# Mutating a minibinder against a Family 4 glycosyltransferase

The starting design is a 75-residue, three-helix minibinder that lies on a largely hydrophobic surface of a Family 4 glycosyltransferase from Filimonas lacunae. All structures and binding changes here are computed, not measured.

Target sequence: MKVAFFAEVLEKDIDGACRTMFQLIDRIDSSLFEFLFVCSTGPATIQGFECVHVPAVTLPVNTSYKMALPGLAQQHLCDRLQAFQPEVIHIATPSLLGNFAMKYALKQHIPVLSIYHTYFISYIDYYLKHIPFLIHSVKQTVTEGQRVFYNQCSLIYVPSETMQTELLNMGVQQCKMKLWQRDIDSTLFSPEKNVLAGMEEQDAQQNWRELANTYFNDLLFLARSQPKVNTSKPLYYEAS

Starting design: SKREKVEEFFKEFLKFVREQFKDDEDLALELEEVLRDLYDEFLNYFEENGDDISDEDVEAFEDAFDIILFLFSFR

Folding the sequences together gives this model.
Amino acid sequence: MKVAFFAEVLEKDIDGACRTMFQLIDRIDSSLFEFLFVCSTGPATIQGFECVHVPAVTLPVNTSYKMALPGLAQQHLCDRLQAFQPEVIHIATPSLLGNFAMKYALKQHIPVLSIYHTYFISYIDYYLKHIPFLIHSVKQTVTEGQRVFYNQCSLIYVPSETMQTELLNMGVQQCKMKLWQRDIDSTLFSPEKNVLAGMEEQDAQQNWRELANTYFNDLLFLARSQPKVNTSKPLYYEAS
Amino acid sequence: SKREKVEEFFKEFLKFVREQFKDDEDLALELEEVLRDLYDEFLNYFEENGDDISDEDVEAFEDAFDIILFLFSFR
Repeated sequence: MKVAFFAEVLEKDIDGACRTMFQLIDRIDSSLFEFLFVCSTGPATIQGFECVHVPAVTLPVNTSYKMALPGLAQQHLCDRLQAFQPEVIHIATPSLLGNFAMKYALKQHIPVLSIYHTYFISYIDYYLKHIPFLIHSVKQTVTEGQRVFYNQCSLIYVPSETMQTELLNMGVQQCKMKLWQRDIDSTLFSPEKNVLAGMEEQDAQQNWRELANTYFNDLLFLARSQPKVNTSKPLYYEAS
Repeated sequence: SKREKVEEFFKEFLKFVREQFKDDEDLALELEEVLRDLYDEFLNYFEENGDDISDEDVEAFEDAFDIILFLFSFR
């Protein structure tokens, strides 16, 4: 099964989102899955799979951050994707790169899976605290874009009930969401043991195995829901 | 003046957007409209309230533009 995986940054241990993605990537069964990675920052290959690198520019004010510009590599990206023929597209974030991937997926009728990693809207309150009269306008702009992006996904993994509530308040459809909890049932944790900070390595690995199994099974499920050419009766062609 | 600093920053930022997005004019135009609306809203606030623009206000304005550029794909 062929998966195209879009993420601006693919470097282990650089942040929580990358750590989550590599918990999945490190568990790819190459006998069942082929991956094409698309990133601006990352290695040349991941587990023998190709990484396509997209040009990026530094931000004008905070020069420690980079923004991928897929428009500068659009023909190369489209050519590589057409040659690869992905059956599912994983999009890490609703960046410019992520929206490029979404446009491609929608035009090709490819299902999209995304994981909601970061509540970027909370950063707006922090950075604009000295000019609060702009907060509403900036939040409206970002919320509209995120709502449109996530509602175009076939499946959205939500790591906590708090994040699920955030997406619901943004206007994302609940039917697109699936709780994919990194924090396991509270009955398995004791306040005296401080389980959130002291979770045993073996229990953490088992939790990630279960989350990864869900992920790979959902990739297979999404690919099966994809329309297949000439597998339908003549009515399928009359509807096109 | 602080107003002049904001105006200069706005012009330089739009020049950056035009250069980086020259291969996607529709996206560049959309982003410029968002940034201009924010610029106008910033200046209108200080004009309507009669307040002086502080150094902290200029820094926050600059940060807002960077945030919008980074998150613009959310549209």

The binder's first helix rests on target Pro60 and Val61, and its second lies along target Phe133, Leu134 and Val138. The third spans both patches, ending in a tail beside target Pro94 and Gly145. All mutations are in the binder, and each variant is built from the best design so far, initially the starting design.

## Phe13Trp/Phe61Ile/Leu69Val

Would Phe13Trp/Phe61Ile/Leu69Val be expected to raise or lower binding?

Result: Lower it, most likely, and by a lot. Binder Phe13 and Leu69 both cover target Pro60, with Leu69 also reaching target Leu59 and Met67, while binder Phe61 only grazes target Ile131. The variant cannot be placed reliably, and no single mutation can be blamed. The starting design stays.

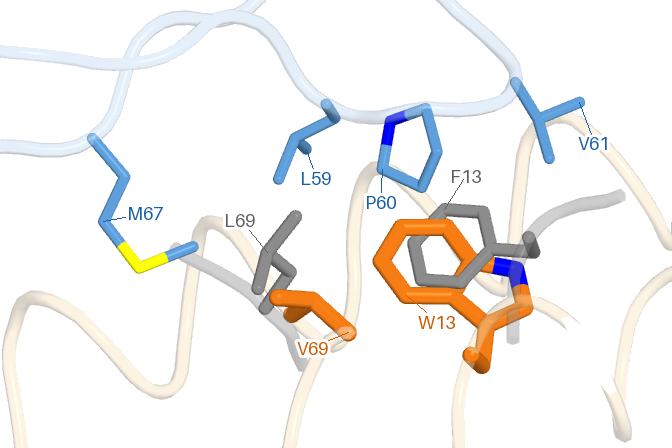
Leu69Val and Phe13Trp are shown by target Leu59, Pro60, Val61 and Met67, with old side chains gray, new ones orange and target residues blue. Dashes in these pictures mark polar contacts in a single prediction; the text goes by what most predictions agree on, which may be fewer bonds.

## Phe13Leu

What's the verdict on Phe13Leu?

Result: Unfavourable, with much weaker predicted binding. Phe13, in the binder's first helix, lies against target Pro60, and with leucine there the model finds no dependable pose. Aromatic rings stack well on proline, which suggests that hydrophobicity alone is not enough here. The mutation is dropped.

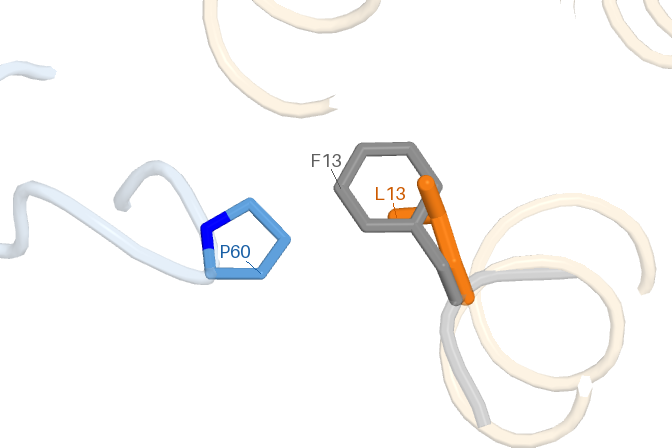
Phe13Leu is shown by target Pro60, with the variant laid onto the earlier design's pose.

## Phe16Val/Asp66Glu/Ile68Met

How does binding fare with Phe16Val/Asp66Glu/Ile68Met?

Result: Predicted binding is impaired. Binder Phe16 contacts target Pro60, binder Asp66 hydrogen-bonds to the backbone of target Val61 and Asn62, and binder Ile68 meets target Val138 and Thr141. Changing their lengths could spoil any of these fits, but the new pose is too uncertain to tell. None is kept.

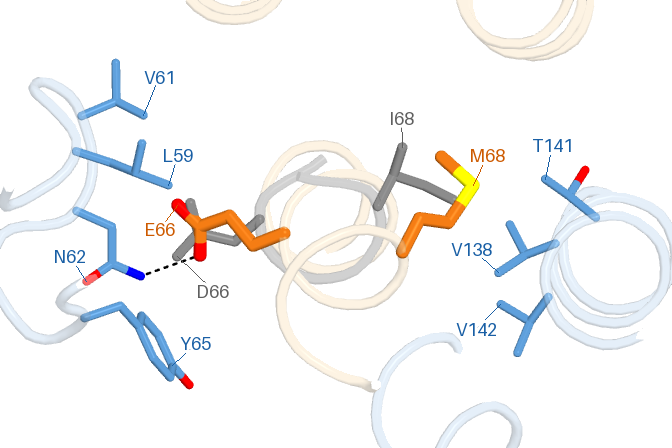
Asp66Glu and Ile68Met are shown with target Val61, Asn62, Val138 and Thr141.

## Phe46Trp

Does Phe46Trp weaken the interaction between binder and target?

Result: Yes, it is predicted to weaken it. Phe46, in the binder's second helix, leans on target Phe133. Tryptophan is also aromatic, so its extra bulk may be the difficulty, although there is no trustworthy pose to confirm that. Phenylalanine stays.

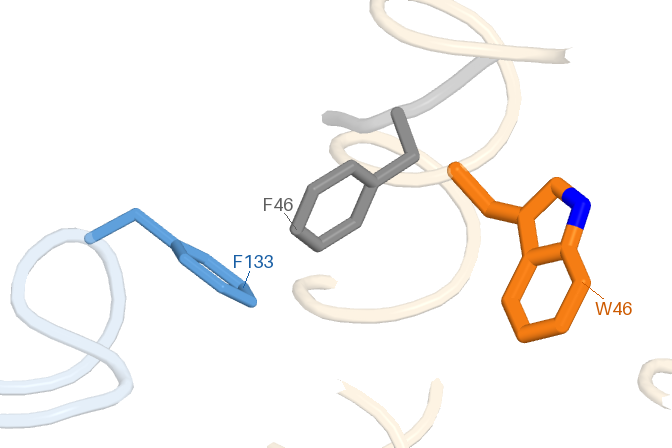
Phe46Trp is shown beside target Phe133.

## Gln20Trp

Does Gln20Trp do anything to binding at all?

Result: Yes, it weakens the modelled binding. Gln20, in the binder's first helix, just brushes target Val57 and Leu69. A large ring could in principle cover these hydrophobic residues, yet the variant has no convincing placement. The contacts do not explain the loss, and the mutation is discarded.

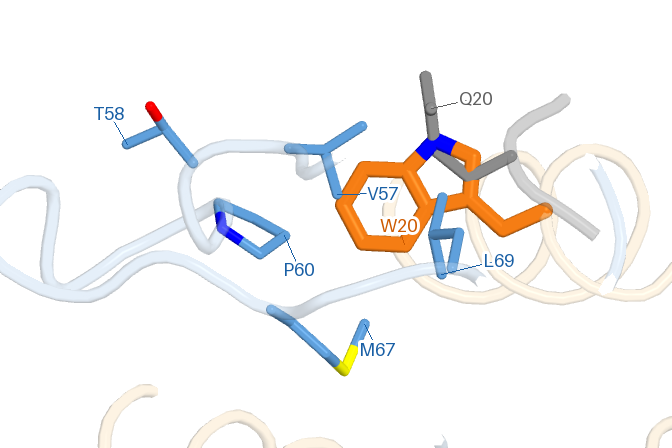
Gln20Trp is shown with target Val57, Pro60, Met67 and Leu69.

## Phe13Leu/Phe16Leu/Phe72Trp

Relative to the best design so far, should Phe13Leu/Phe16Leu/Phe72Trp raise or lower binding?

Result: Lower it sharply, the model predicts. The leucines remove aromatic rings from target Pro60, while tryptophan enlarges a binder tail residue that hardly reaches target Leu96. No reliable pose emerges. Phe13Leu is very damaging alone, so little can be learned about its companions. All are dropped.

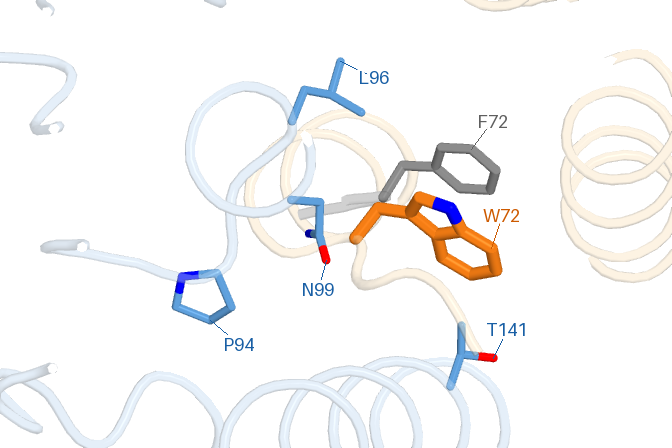
Phe72Trp is shown with target Pro94, Leu96, Asn99 and Thr141.

## Phe16Tyr/Leu38Ser/Glu62Leu

What's the verdict on Phe16Tyr/Leu38Ser/Glu62Leu?

Result: Unfavourable, as computed binding falls. Binder Phe16 and Glu62 touch target Pro60 and Val61 respectively, and binder Leu38 fits against target Leu134 and Val138. A small, polar serine plausibly gives up that hydrophobic packing, but the pose is unresolved and the effects are inseparable. The starting design remains.

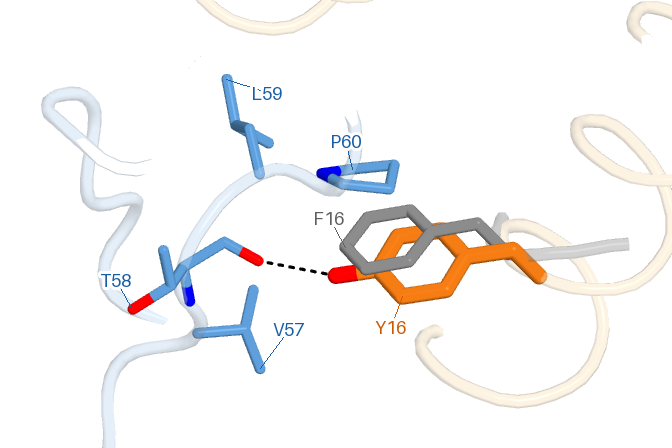
Phe16Tyr is shown with target Val57, Thr58, Leu59 and Pro60.

## Leu71Phe

How does binding respond to Leu71Phe?

Result: Predicted binding improves greatly. Leu71, in the binder's third helix, contacts target Phe120 and Val142, and phenylalanine keeps the same partners. The larger, flat side chain probably fills this hydrophobic site better and pairs well with the target's aromatic ring. This becomes the best design so far.

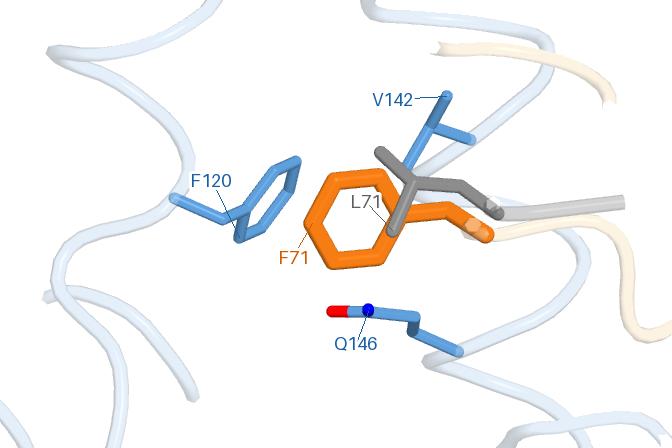
Leu71Phe is shown with target Phe120, Val142 and Gln146.

## Gln20Glu/Glu41Pro/Glu56Ile

Does Gln20Glu/Glu41Pro/Glu56Ile weaken the interaction?

Result: Yes, severely, in the prediction. Beforehand, binder Gln20 touches target Val57, binder Glu56 touches target His130, and binder Glu41 lies on target Leu134 and hydrogen-bonds to target Ser137. Proline cannot make that bond and may kink the second helix, making it a suspect, though an unproven one. The variant lacks a credible pose and is dropped.

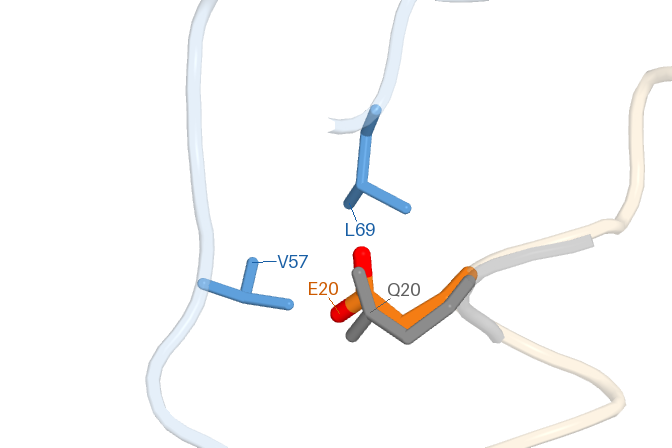
Gln20Glu is shown with target Val57 and Leu69.

## Glu62Thr/Phe74Pro

Does Glu62Thr/Phe74Pro affect binding at all?

Result: Yes, it is predicted to strengthen it. Binder Thr62 keeps glutamate's contact with target Val61. Binder Phe74 has no stable partner in the best design so far, whereas proline there rests on target Asn99. Binder Ser73 gains a hydrogen bond to that asparagine and contact with target Gly145, and binder Leu38 picks up target Leu134. Proline may steady the tail, but neither mutation is tested alone. Both are carried forward.

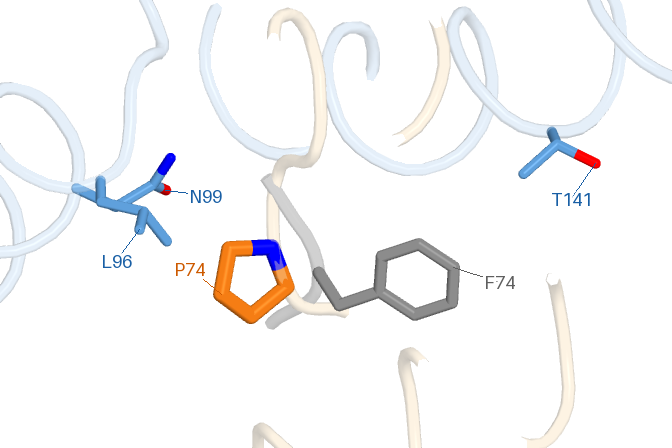
Phe74Pro is shown with target Leu96, Asn99 and Thr141.

## Phe13Asn/Asp23Leu

Would Phe13Asn/Asp23Leu be expected to raise or lower binding?

Result: Lower it greatly, most likely. Asparagine replaces the ring on target Pro60 with a small polar group, while Asp23, in a binder loop, only skims target Leu72. The variant cannot be positioned with confidence. Given Phe13Leu, the lost ring is the likelier cause. Neither mutation is kept.

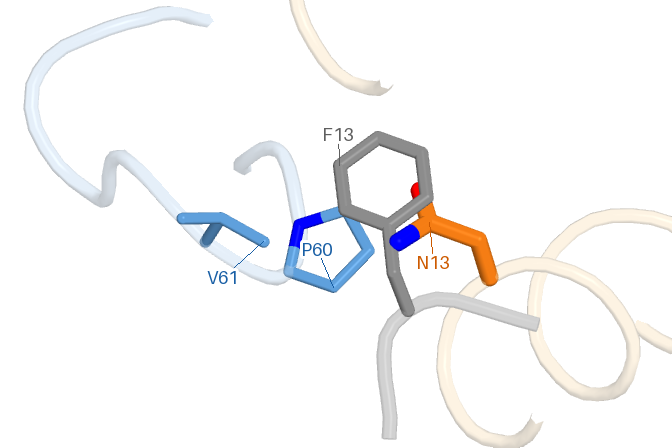
Phe13Asn is shown with target Pro60 and Val61.

## Phe13Tyr/Asp66Thr/Ser73Gln

What's the verdict on Phe13Tyr/Asp66Thr/Ser73Gln?

Result: Favourable, as predicted binding improves. Binder Tyr13 keeps a ring on target Pro60 and extends to target Val61. Binder Thr66 gives up aspartate's hydrogen bonds to the backbone of target Val61 and Asn62, and sits against target Leu59 and Tyr65. Binder Gln73 trades serine's hydrogen bonds with target Asn99 and Gly145 for bonds to the backbone of target Pro94 and Ser95, perhaps through its longer reach.

Packing shifts elsewhere too: binder Ile67 gains target Phe120, for example, while binder Leu69 loses target Leu59. The credit cannot be divided, and all three mutations are carried forward.

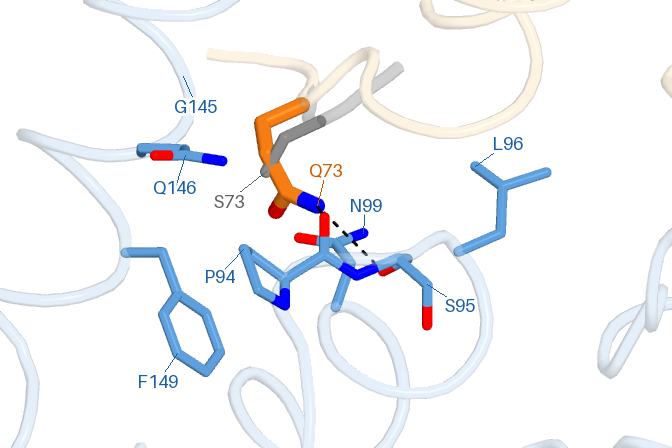
Ser73Gln is shown with target Pro94, Ser95, Asn99 and Gly145.

## Phe72Pro

What is the binding outcome of Phe72Pro?

Result: Predicted binding is badly impaired. Binder Phe72 scarcely meets target Leu96 and Thr141, and proline settles against target Ser95 and Leu96. However, binder Gln73 loses its hydrogen bonds to the backbone of target Pro94 and Ser95, shifting to target Thr141 and Glu144. Proline's constrained backbone seems to redirect the tail, costing more than its own contacts bring. It is rejected.

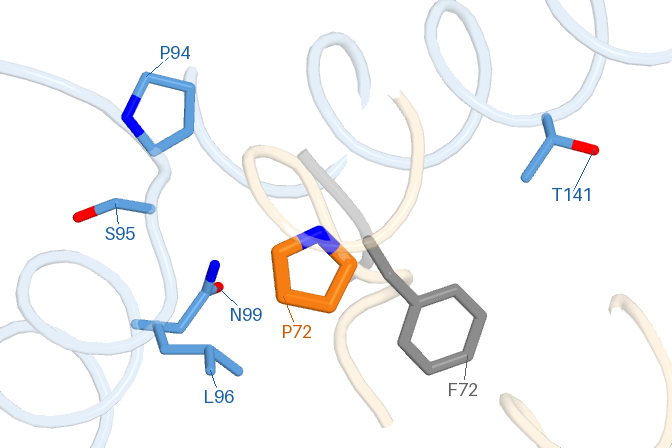
Phe72Pro is shown with target Pro94, Ser95, Leu96 and Thr141.

## Ile68Val/Phe70Ala/Gln73Ser

Does Ile68Val/Phe70Ala/Gln73Ser weaken the interaction?

Result: Yes, the modelled interaction is far weaker. Binder Phe70 spans target Leu59, Tyr65, Lys66 and Met67, of which alanine retains only Tyr65. Binder Val68 keeps target Val138 but loses target Thr141. Binder Ser73 loses the bond to target Ser95, though it hydrogen-bonds to target Pro94, Asn99 and Gly145. Lost packing probably outweighs those polar contacts. The variant is dropped.

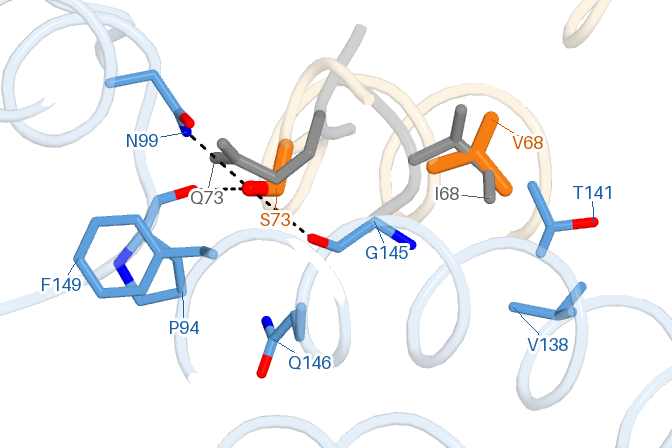
Gln73Ser and Ile68Val are shown with target Pro94, Asn99, Val138, Thr141 and Gly145.

## Arg75Lys

Does Arg75Lys do anything to binding?

Result: Not really, it is predicted to be neutral. The binder's terminal Arg75 makes only glancing contact with target Glu144, and lysine finds no lasting partner. Keeping the charge at a loosely engaged position plausibly changes little, even though binder Asp63 gains contact with target Tyr127. Arginine stays.

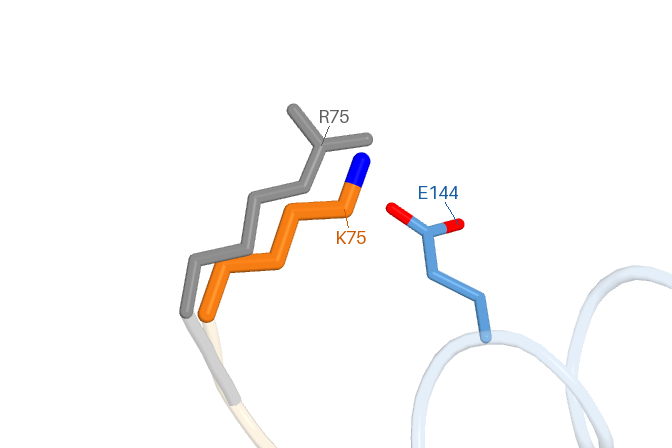
Arg75Lys is shown beside target Glu144.

## Phe9Ile/Gln20Tyr/Asp57Gln

Would Phe9Ile/Gln20Tyr/Asp57Gln be expected to raise or lower binding?

Result: Raise it, most likely. Binder Ile9 preserves the contact with target Val61. Binder Tyr20 keeps target Val57 and Leu69 and adds target Leu72, a hydrophobic patch that may suit its ring better than the bulkier tryptophan. Binder Gln57 stays on target Ile131 and now also touches target His130, hydrogen-bonding to its backbone.

Meanwhile, binder Tyr13 gains a hydrogen bond to the backbone of target Pro60, and binder Phe16 loses target Met67. No mutation is isolated, and the three are carried forward together.

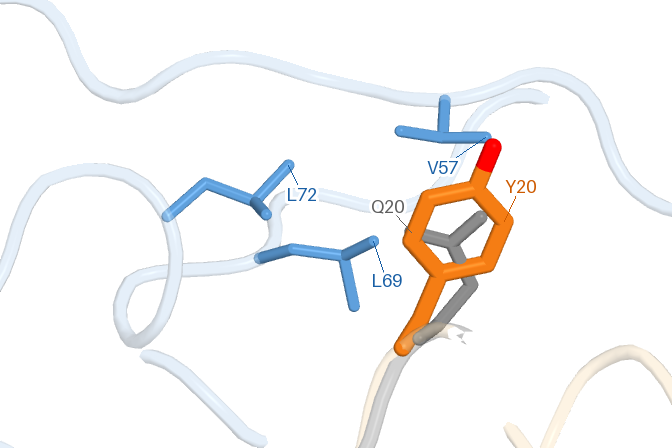
Gln20Tyr is shown with target Val57, Leu69 and Leu72.

## Glu12Ile/Asp23Lys/Glu56Asp

What's the verdict on Glu12Ile/Asp23Lys/Glu56Asp?

Result: Neutral, with computed binding about the same. Binder Ile12 sits on target Pro60, which glutamate hardly reaches, and binder Arg75 gains target Glu144, but binder Ile9 loses target Val61. Binder Lys23 still only grazes target Gly71, and binder Asp56 stays on target His130. Gains and losses may cancel. None is adopted.

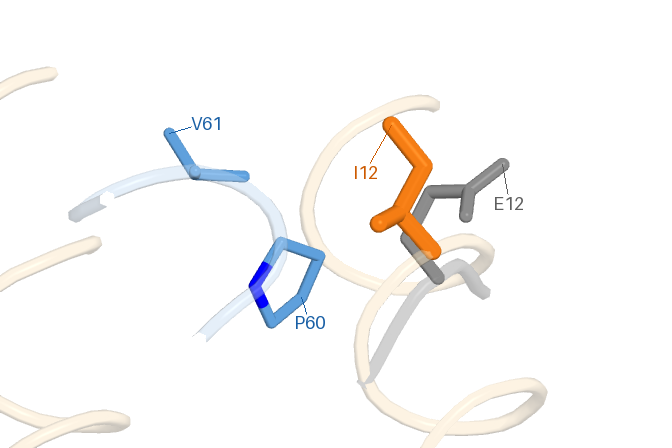
Glu12Ile is shown with target Pro60 and Val61.

## Glu56Asp

How does binding fare with Glu56Asp alone?

Result: Predicted binding is essentially unchanged. At this position in the binder's third helix, either acidic residue contacts target His130, so the difference in length appears unimportant. Glutamate stays.

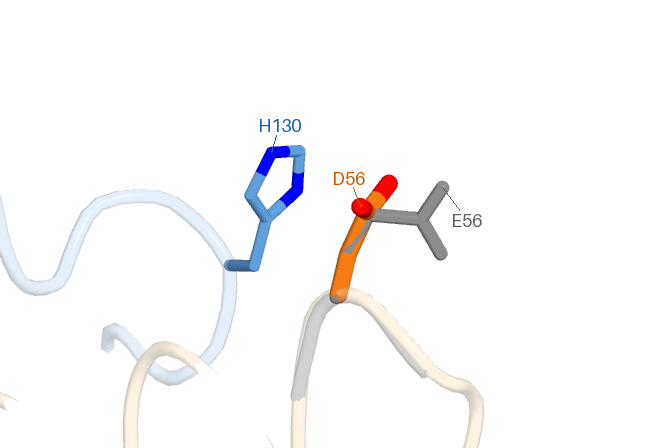
Glu56Asp is shown beside target His130.

## The overall best design

The best design carries Phe9Ile/Phe13Tyr/Gln20Tyr/Asp57Gln/Glu62Thr/Asp66Thr/Leu71Phe/Ser73Gln/Phe74Pro. Its interface is confidently modelled, and it is predicted to bind far better than the starting design.

Final sequence: SKREKVEEIFKEYLKFVREYFKDDEDLALELEEVLRDLYDEFLNYFEENGDDISDEQVEAFTDAFTIILFFFQPR

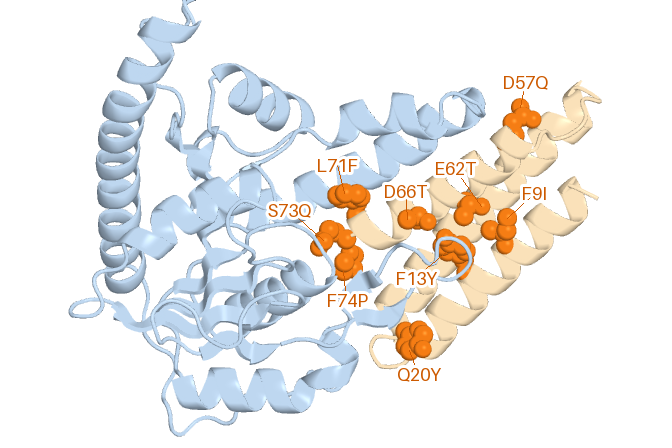
The whole final complex is shown with the target pale blue, the binder pale orange and side chains that differ from the start as orange spheres.

## What this target wants from a binder

The predictions favour aromatic side chains fitted to hydrophobic patches. The clearest evidence is for binder Phe71 against target Phe120 and Val142, and for a ring at binder position 13, phenylalanine or tyrosine, on target Pro60. Combined mutations give less direct support to binder Phe16 on that same proline, binder Tyr20 over target Val57, Leu69 and Leu72, and binder Phe70 across target Leu59, Tyr65 and Met67.

Around this core, the favoured design uses polar side chains to reach the target's backbone: binder Gln73 to target Pro94 and Ser95, and binder Gln57 to target His130. Binder Thr66 hydrogen-bonds to target Asn62. Binder Asp24 and Arg75 form salt bridges with target Lys103 and Glu144 respectively, although no variant shows that these are needed.

The predictions disfavour leucine at binder position 13, tryptophan at 20 or 46, and proline at 72, even though proline at 74 belongs to an improved variant. Combinations that shrink hydrophobic residues at binder positions 16, 38 or 68 to 70, or put proline in the second helix, also fare poorly. Fit appears to matter more than sheer bulk.